Remodelling a minibinder against a bacterial VapC toxin

The target is a VapC family toxin from a bacterial type II toxin-antitoxin system. All structures and binding effects here are computed, and only experiments could confirm them.

Target sequence: MSGKILLDTNAVIYALNGGLILPSADYSISIITEIELFSYSKLTDFERDNIKKLLSHFKILNISEEIKDMPIEIRKNYGIKLPDSIICATALVNDSILISNDKQLSKIDGLSVLSLENFLNE

Starting binder: EEKYISDEELGELIQEFVAKIERLLAKGADEESIYNAFKALIKKIKEKQPKPSKEFLRDVFSRLAKELQKRTGGGVAFIQSFMIEYFKENQ

This is the structural model for those sequences.
């Protein structure tokens, strides 16, 4: 797989809390995920600095002009909360496989979703 | 014949590393000290497992991450970052 991998927020958190090492891949996250990770109140200063260093190896994808209306349509059509709608739109615009354990996201047209467990077993 | 580090030997090295990390964290040690401890561990492993495969090293990193998370509640991001840098430098 030469494509891009986009991790949702919960996938990152579950891997970190579970001591799970992600395989080698071309990782990206939405700017939303970066914000959510550093909003997590249980992080020590050591963990915060280490997460910052880890994210420096990922592509952090901003909310681009190209995804302008896409989160709106996703929210309306699938009833998905705004942060997740932006993350899904980011994956679609960037032709990425979204790593997420949220089964509802698989229903979104055109979105490739892979669970964290299945991704780790590749 | 290949030389293999035994599972028991690897487990002992991992426990020594995590104990060292626990002590360093208790003293408020910086990230450089943690990084140096990690490099020393990998060097010891490679002395007993020459030319380890990427798969073997990934398994080592996974065991380290799980034990470190269990004992200290942190440091998994550091292990992931180090693995990325290590593989870039040792292509």
């Amino acid at each position: 797989m030469s494509g891009k991998i986009l991790l949702d927020t919960n996938a990152v958190i579950y891997a970190l809390n579970g001591g799970l090492i992600l395989p080698s891949a071309d990782y990206s996250i939405s700017i939303i995920t970066e914000i959510e990770l550093f909003s997590y109140s249980k992080l020590t200063d050591f963990e915060r600095d280490n997460i910052k260093k880890l994210l420096s190896h990922f592509k952090i994808l901003n909310i681009s002009e190209e995804i302008k209306d896409m989160p709106i349509e996703i929210r309306k059509n699938y009833g998905i909360k705004l942060p997740d709608s932006i993350i899904c739109a980011t994956a679609l615009v960037n032709d990425s496989i979204l790593i997420s354990n949220d089964k509802q996201l698989s229903k979104i047209d055109g979105l490739s979703v892979l669970s964290l467990e299945n991704f780790l077993n590749e | 014949e290949e030389k293999y580090i035994s599972d028991e030997e690897l487990g002992e090295l991992i426990q020594e590393f995590v104990a060292k990390i626990e002590r360093l964290l208790a003293k408020g040690a910086d990230e450089e000290s943690i990084y140096n401890a990690f490099k020393a561990l990998i060097k010891k492993i490679k002395e007993k497992q020459p030319k380890p495969s990427k798969e073997f090293l990934r398994d080592v990193f996974s065991r380290l991450a799980k034990e470190l998370q269990k004992r200290t509640g942190g440091g998994v991001a550091f292990i992931q970052s180090f693995m990325i840098e290590y593989f870039k430098e040792n292509q």

The 91-residue binder rests mainly on its fourth helix, where Val76, Ala77, Gln80 and their neighbours cover the target's Leu16, Ile21, Leu22, Asn50 and Leu54. Its third helix meets the target around Asn17 to Pro23, while its Leu25 and Ile34 touch target Phe46. Every replacement is made in the binder, and each variant is compared with the parent sequence, the best design so far.

1. The first variant is p.Glu31Tyr/p.Gln69Met/p.Gln80Leu/p.Lys88Arg. Gln69 and Gln80 hydrogen-bond to the target backbone at Asn17 and Leu22; Glu31 and Lys88 make little contact. The predicted effect is strongly negative, with no reliable pose. Methionine and leucine side chains cannot form those bonds, which may contribute.

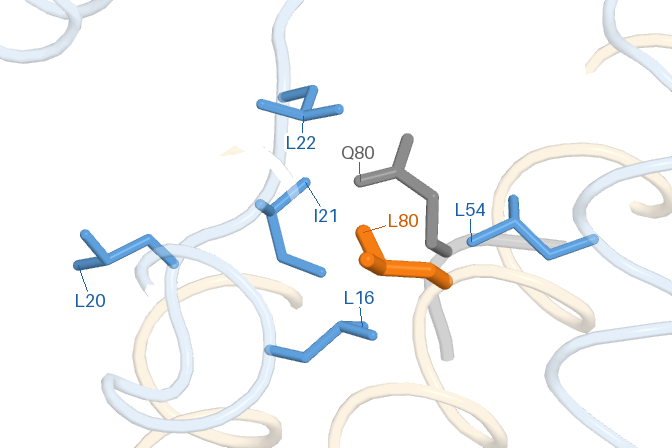
Replacement p.Gln80Leu near target Ile21, Leu22 and Leu54, with the old side chain gray, the new one orange and target residues blue. These views use one predicted model apiece and draw its polar contacts as dashes; the discussion ignores those that don't recur across predictions.

2. In p.Glu31Asp/p.Lys54Glu/p.Glu55Lys/p.Phe61Leu, only Phe61 starts with any contact, grazing target Ile21. The calculation favors this variant, and it becomes the parent sequence. Asp31 forms a salt bridge with target Lys53, while Glu54 lies against target Pro23 and bonds to the Ser24 backbone. These polar links plausibly outweigh a lost contact between Ala65 and target Gly19.

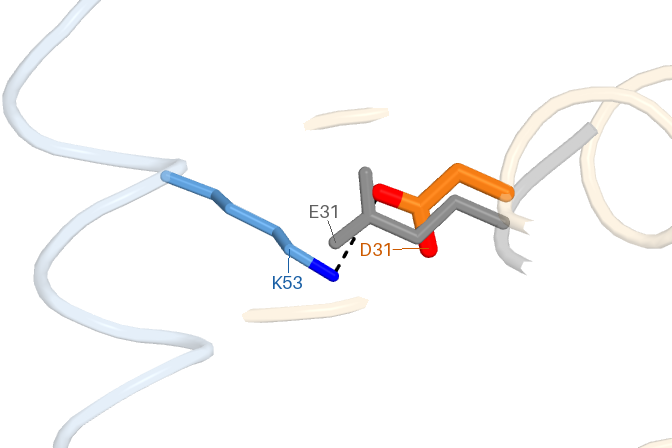
Replacement p.Glu31Asp beside target Lys53.

3. Next comes p.Arg58His/p.Ala77Val/p.Phe78Tyr/p.Lys88Tyr. Arg58 bonds to the target backbone at Ile21 and Leu120, Ala77 nestles among target Asn50, Ile51 and Leu54, Phe78 touches that Asn50, and Lys88 brushes target His57. The combination is predicted to be very damaging, leaving the binder's placement uncertain. Histidine may lack arginine's reach, and valine may crowd alanine's niche.

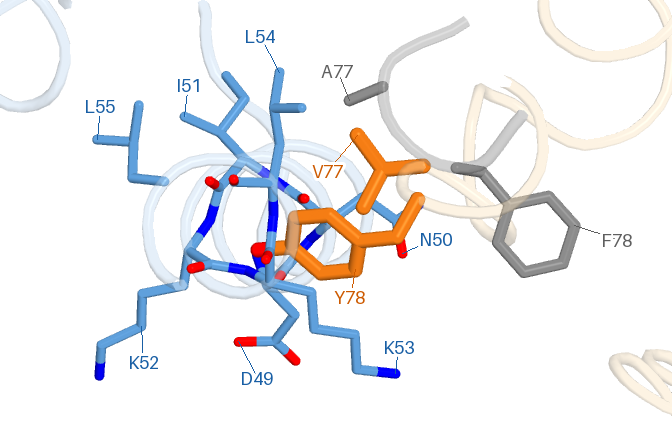
Replacements p.Phe78Tyr and p.Ala77Val near target Asn50, Ile51 and Leu54.

4. With p.Leu61Val/p.Ile79Val/p.Ile84Lys/p.Lys88Val, the main contact involved is Ile84 against target His57; the others only skim target Ile21 or His57. This is expected to hurt badly, and no dependable pose emerges. Putting a charge in place of the hydrophobic Ile84 is one possible cause.

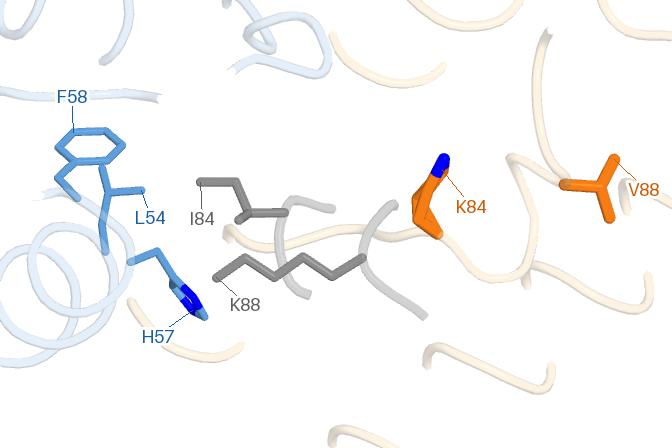
Replacements p.Ile84Lys and p.Lys88Val near target Leu54, His57 and Phe58.

5. Variant p.Ser62Tyr/p.Val76Trp/p.Phe78Leu/p.Phe87His alters Ser62, bonded to the target's Gly19 backbone, and Val76, which covers target Leu16 and Gly19. Phe78 and Phe87 touch target Asn50 and Ser24. The predicted effect is negative. Trp76 touches more of the target and Gln80 gains backbone bonds, but Tyr62 loses serine's bond and Arg58 its bond to target Ile21. The large rings may disturb the fit along this loop.

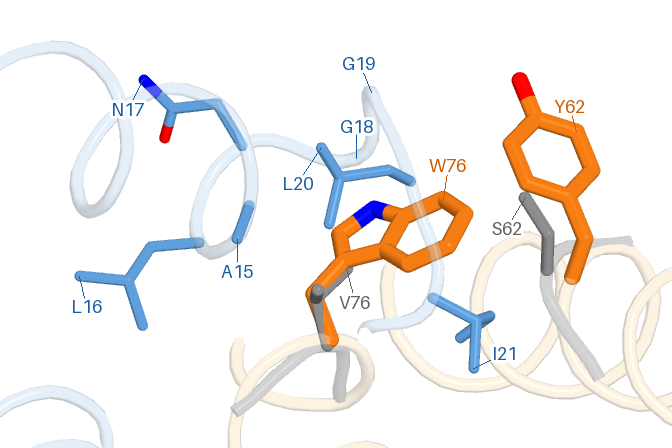
Replacements p.Val76Trp and p.Ser62Tyr along target Ala15 to Ile21.

6. In p.Leu25His/p.Phe78Asn/p.Ile84Leu/p.Phe87Lys, the old residues rest on target Phe46, Asn50, His57 and Ser24, respectively. The calculation disfavors the variant. Asn78 and Lys87 bond to the target backbone, but His25 leaves target Phe46, Val76 loses its packing and Ala77 parts from target Asn50. The hydrogen bonds apparently do not repay the lost packing.

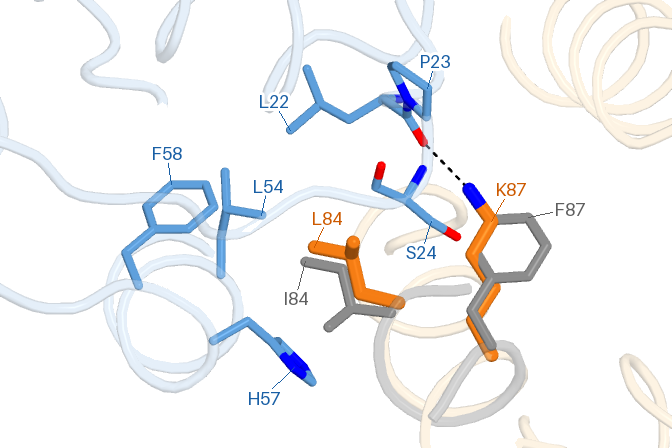
Replacements p.Ile84Leu and p.Phe87Lys near target Leu22, Ser24 and His57.

7. The pair p.Arg58Lys/p.Ala77Lys changes the arginine bonded to the target backbone and the alanine tucked against target Ile51 and Leu54. It is predicted to be severely damaging, with no credible pose. Lysine keeps arginine's charge but not its forked hydrogen-bonding group, and is probably too long and polar for position 77.

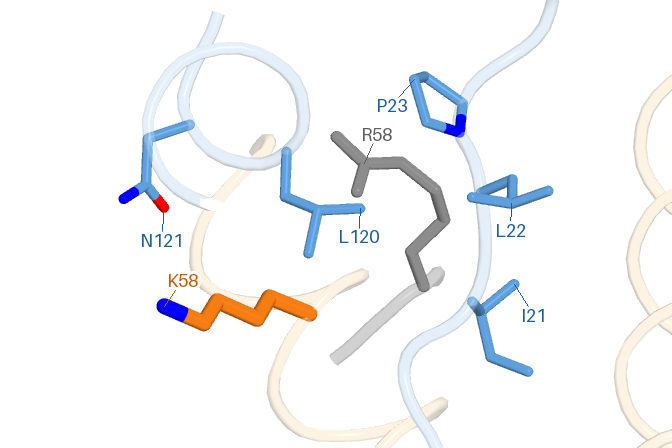
Replacement p.Arg58Lys near target Ile21, Pro23 and Leu120.

8. Variant p.Phe78His/p.Gln80Ser replaces the ring on target Asn50 and the glutamine spanning target Ile21, Leu22 and Leu54. The calculation strongly disfavors it and cannot place the binder with confidence. Serine is polar but likely too short to reproduce glutamine's packing and backbone bond.

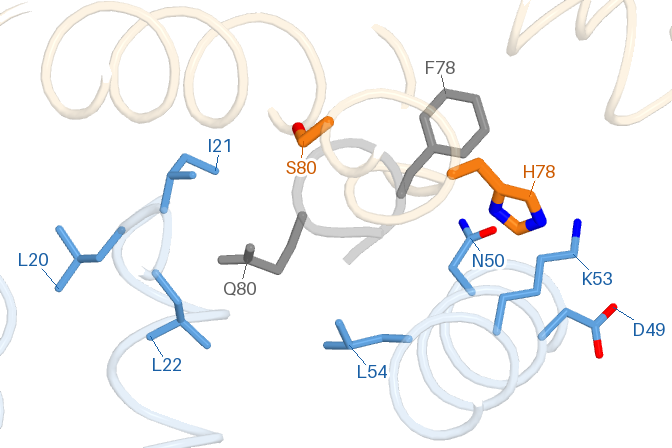
Replacements p.Gln80Ser and p.Phe78His near target Leu22, Asn50 and Leu54.

9. In p.Ile14Val/p.Lys48Leu/p.Val76Ala/p.Phe87Met, the first two positions lie off the interface, Val76 covers target Leu16 and Gly19, and Phe87 meets target Ser24. The changes are expected to hurt. Ala76 touches target Asn17 instead, Ala77 loses target Ile51, and Gln80 stops packing against target Leu22. Together with the tryptophan variant, this suggests that position 76 suits a medium-sized side chain.

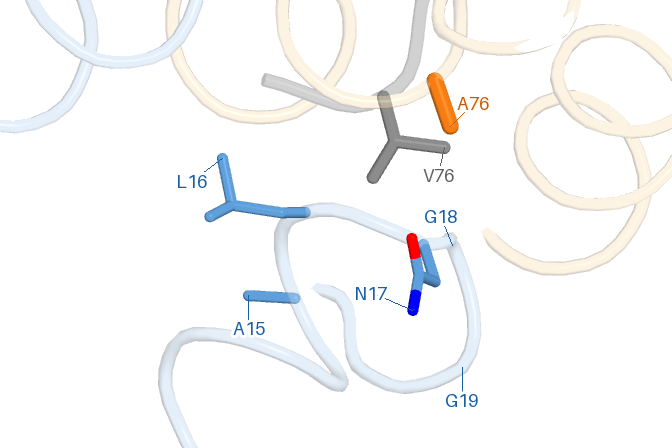
Replacement p.Val76Ala near target Leu16, Asn17 and Gly19.

10. Variant p.Glu54Pro/p.Gln69Val/p.Ala77Gln/p.Ser81Ala involves Glu54 and Ser81, bonded to the target backbone at Ser24 and Leu54, the closely packed Ala77, and Gln69, now just grazing target Glu47. The predicted effect is sharply negative, and the pose is unresolved. Two polar side chains disappear and position 77 grows again; either could be responsible.

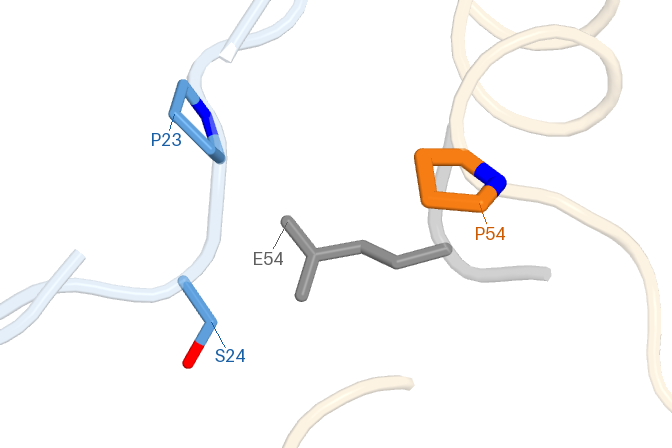
Replacement p.Glu54Pro beside target Pro23 and Ser24.

11. In p.Gln69Ile/p.Gly75Ile, Gln69 scarcely reaches target Glu47, and the loop residue Gly75 has no lasting contact. This pair is predicted to be highly advantageous and becomes the parent sequence. Ile69 packs against target Asn17, and Ile75 brushes target Phe46. Binder Ala65, Lys66 and Thr72 gain contacts with target Gly19, Gly18 and Phe46, although the Asp31 salt bridge goes. The added hydrophobic bulk may seat this region more snugly.

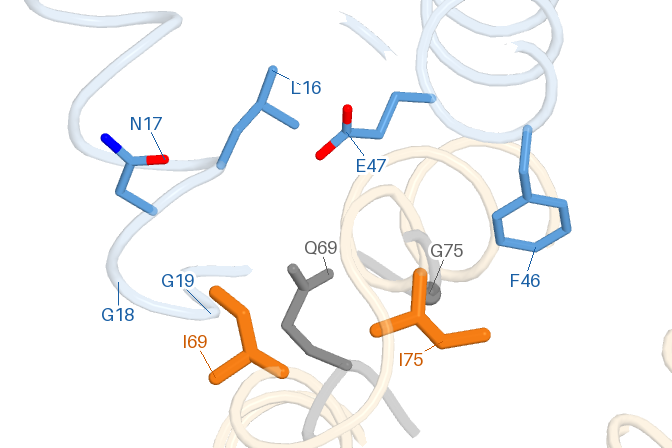
Replacements p.Gln69Ile and p.Gly75Ile near target Asn17 and Phe46.

12. Next is p.Arg58Pro/p.Phe78Tyr/p.Ile79Tyr/p.Glu85Lys. Arg58 and Ile79 contact target Ile21, Phe78 touches target Asn50, and Glu85 pairs with target Lys53 and His57. The variant is heavily disfavored by the calculation, which finds no trustworthy pose. Proline could distort the third helix, and Lys85 would face a like charge.

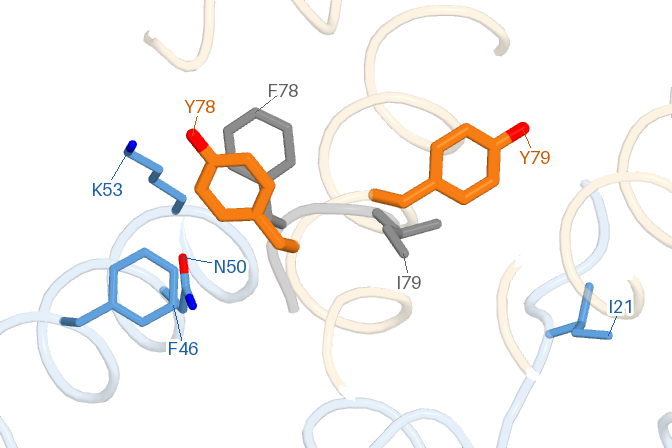
Replacements p.Phe78Tyr and p.Ile79Tyr near target Ile21 and Asn50.

13. Variant p.Lys66Ala/p.Ile84Leu changes residues lying against target Gly18 and His57, respectively. It is expected to hurt considerably. Leu84 still touches target His57, but Ala66 loses contact and the Glu85 salt bridge to target Lys53 disappears. These losses may contribute, though they hardly explain so large a drop.

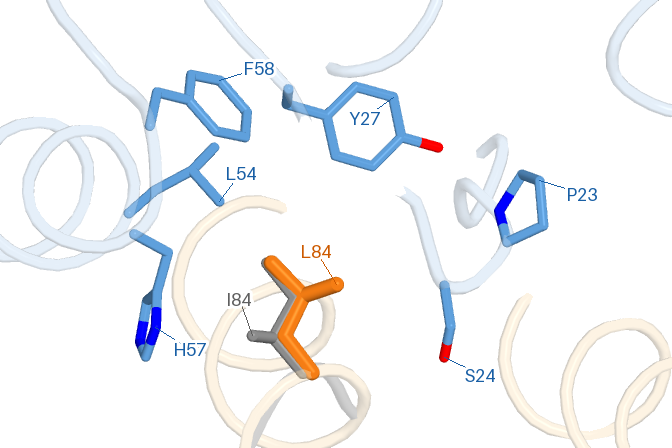
Replacement p.Ile84Leu near target Tyr27, Leu54, His57 and Phe58.

14. In p.Leu61Tyr/p.Ile75Glu/p.Gln80Tyr/p.Phe87Thr, Gln80 bonds to the target's Leu22 backbone, while the others lightly touch target Ile21, Phe46 and Ser24. The outcome is predicted to be very damaging, with no convincing pose. Tyrosine may not fit glutamine's space, and glutamate is a poor partner for the target's Phe46 ring.

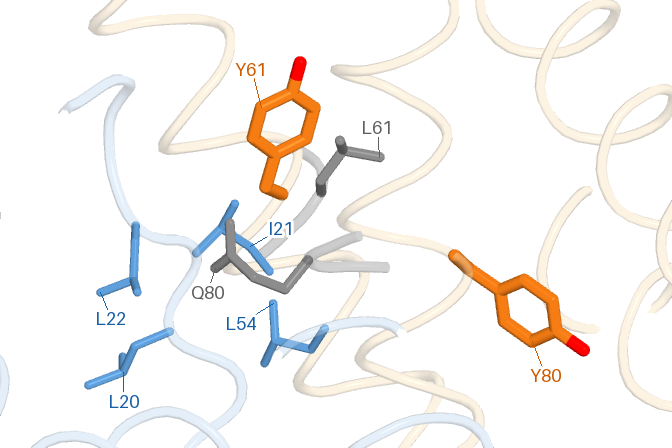
Replacements p.Gln80Tyr and p.Leu61Tyr near target Ile21, Leu22 and Leu54.

15. Variant p.Glu2Ser/p.Gly74Asn/p.Ile84Phe/p.Phe87Met starts from Glu2 off the interface, Gly74 skimming target Phe46, Glu47 and Asn50, Ile84 on target His57, and Phe87 grazing target Ser24. The predicted effect is positive, making this the parent sequence. Phe84 spreads across target Tyr27, Leu54, His57 and Phe58, a largely aromatic patch that plausibly suits a ring. Asn74 bonds to the target's Leu16 backbone and Ile75 settles onto target Phe46, while Ile69 and Thr72 lose their contacts.

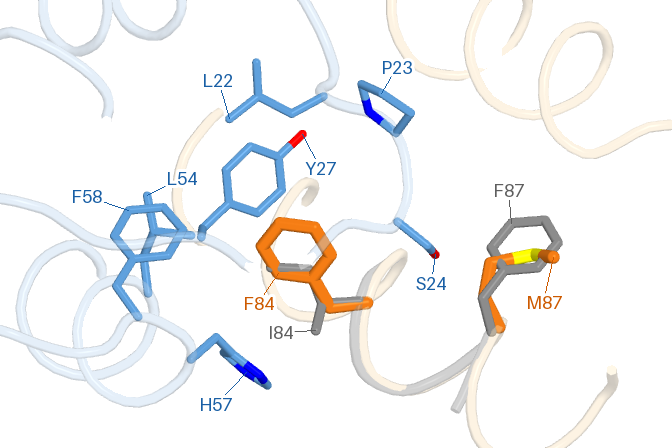
Replacements p.Ile84Phe and p.Phe87Met near target Ser24, Tyr27, His57 and Phe58.

16. In p.Glu12Lys/p.Phe56Ala, neither original residue has a steady target contact. The pair is predicted to be tolerated, with essentially no change, and the parent sequence stays. Both new residues remain off the interface, and target Lys53 simply trades binder Glu85 for Asp31 as its salt-bridge partner.

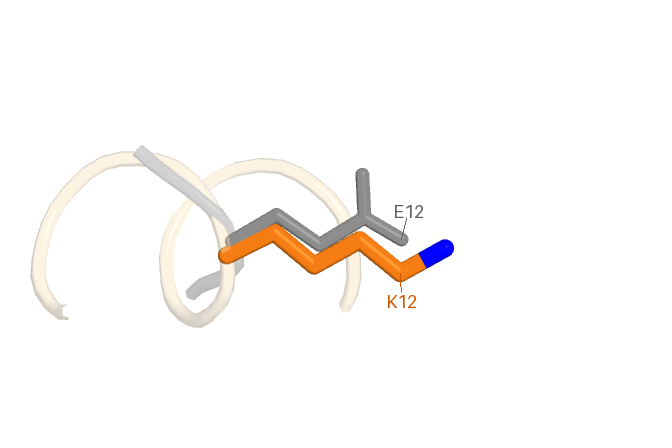
Replacement p.Glu12Lys, with no target residue near enough to be drawn.

The best design is variant 15, which also carries the replacements of variants 2 and 11. It is predicted to be far better than the start, with a confidently modelled interface.

Final binder: ESKYISDEELGELIQEFVAKIERLLAKGADDESIYNAFKALIKKIKEKQPKPSEKFLRDVLSRLAKELIKRTGNIVAFIQSFMFEYMKENQ

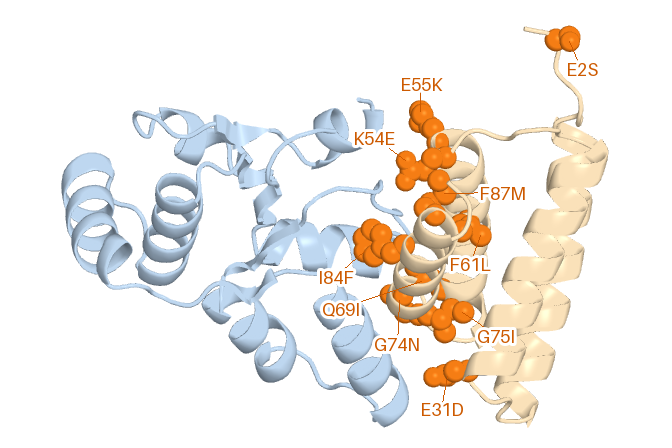
The final complex, with the target pale blue, the binder pale orange and side chains that differ from the start as orange spheres.

Because replacements came in groups, the preferences at single positions remain inferences. The predictions favor a closely fitted fourth helix on the binder: medium hydrophobic Val76, small Ala77, Phe78 against target Asn50, Ile79 and Met83 on target Ile21, and aromatic Phe84 in the patch around target Tyr27 and Phe58. Hydrophobic Leu25 and Ile75 cover target Phe46.

They also favor polar residues that reach the target's exposed backbone, namely binder Glu54, Arg58, Ser62, Asn74, Gln80 and Ser81, along with an acidic partner for target Lys53 and the long Lys66 beside target Gly18. They disfavor variants that enlarge Ala77, replace Arg58 or Gln80, make Val76 much larger or smaller, or give up packing to gain hydrogen bonds.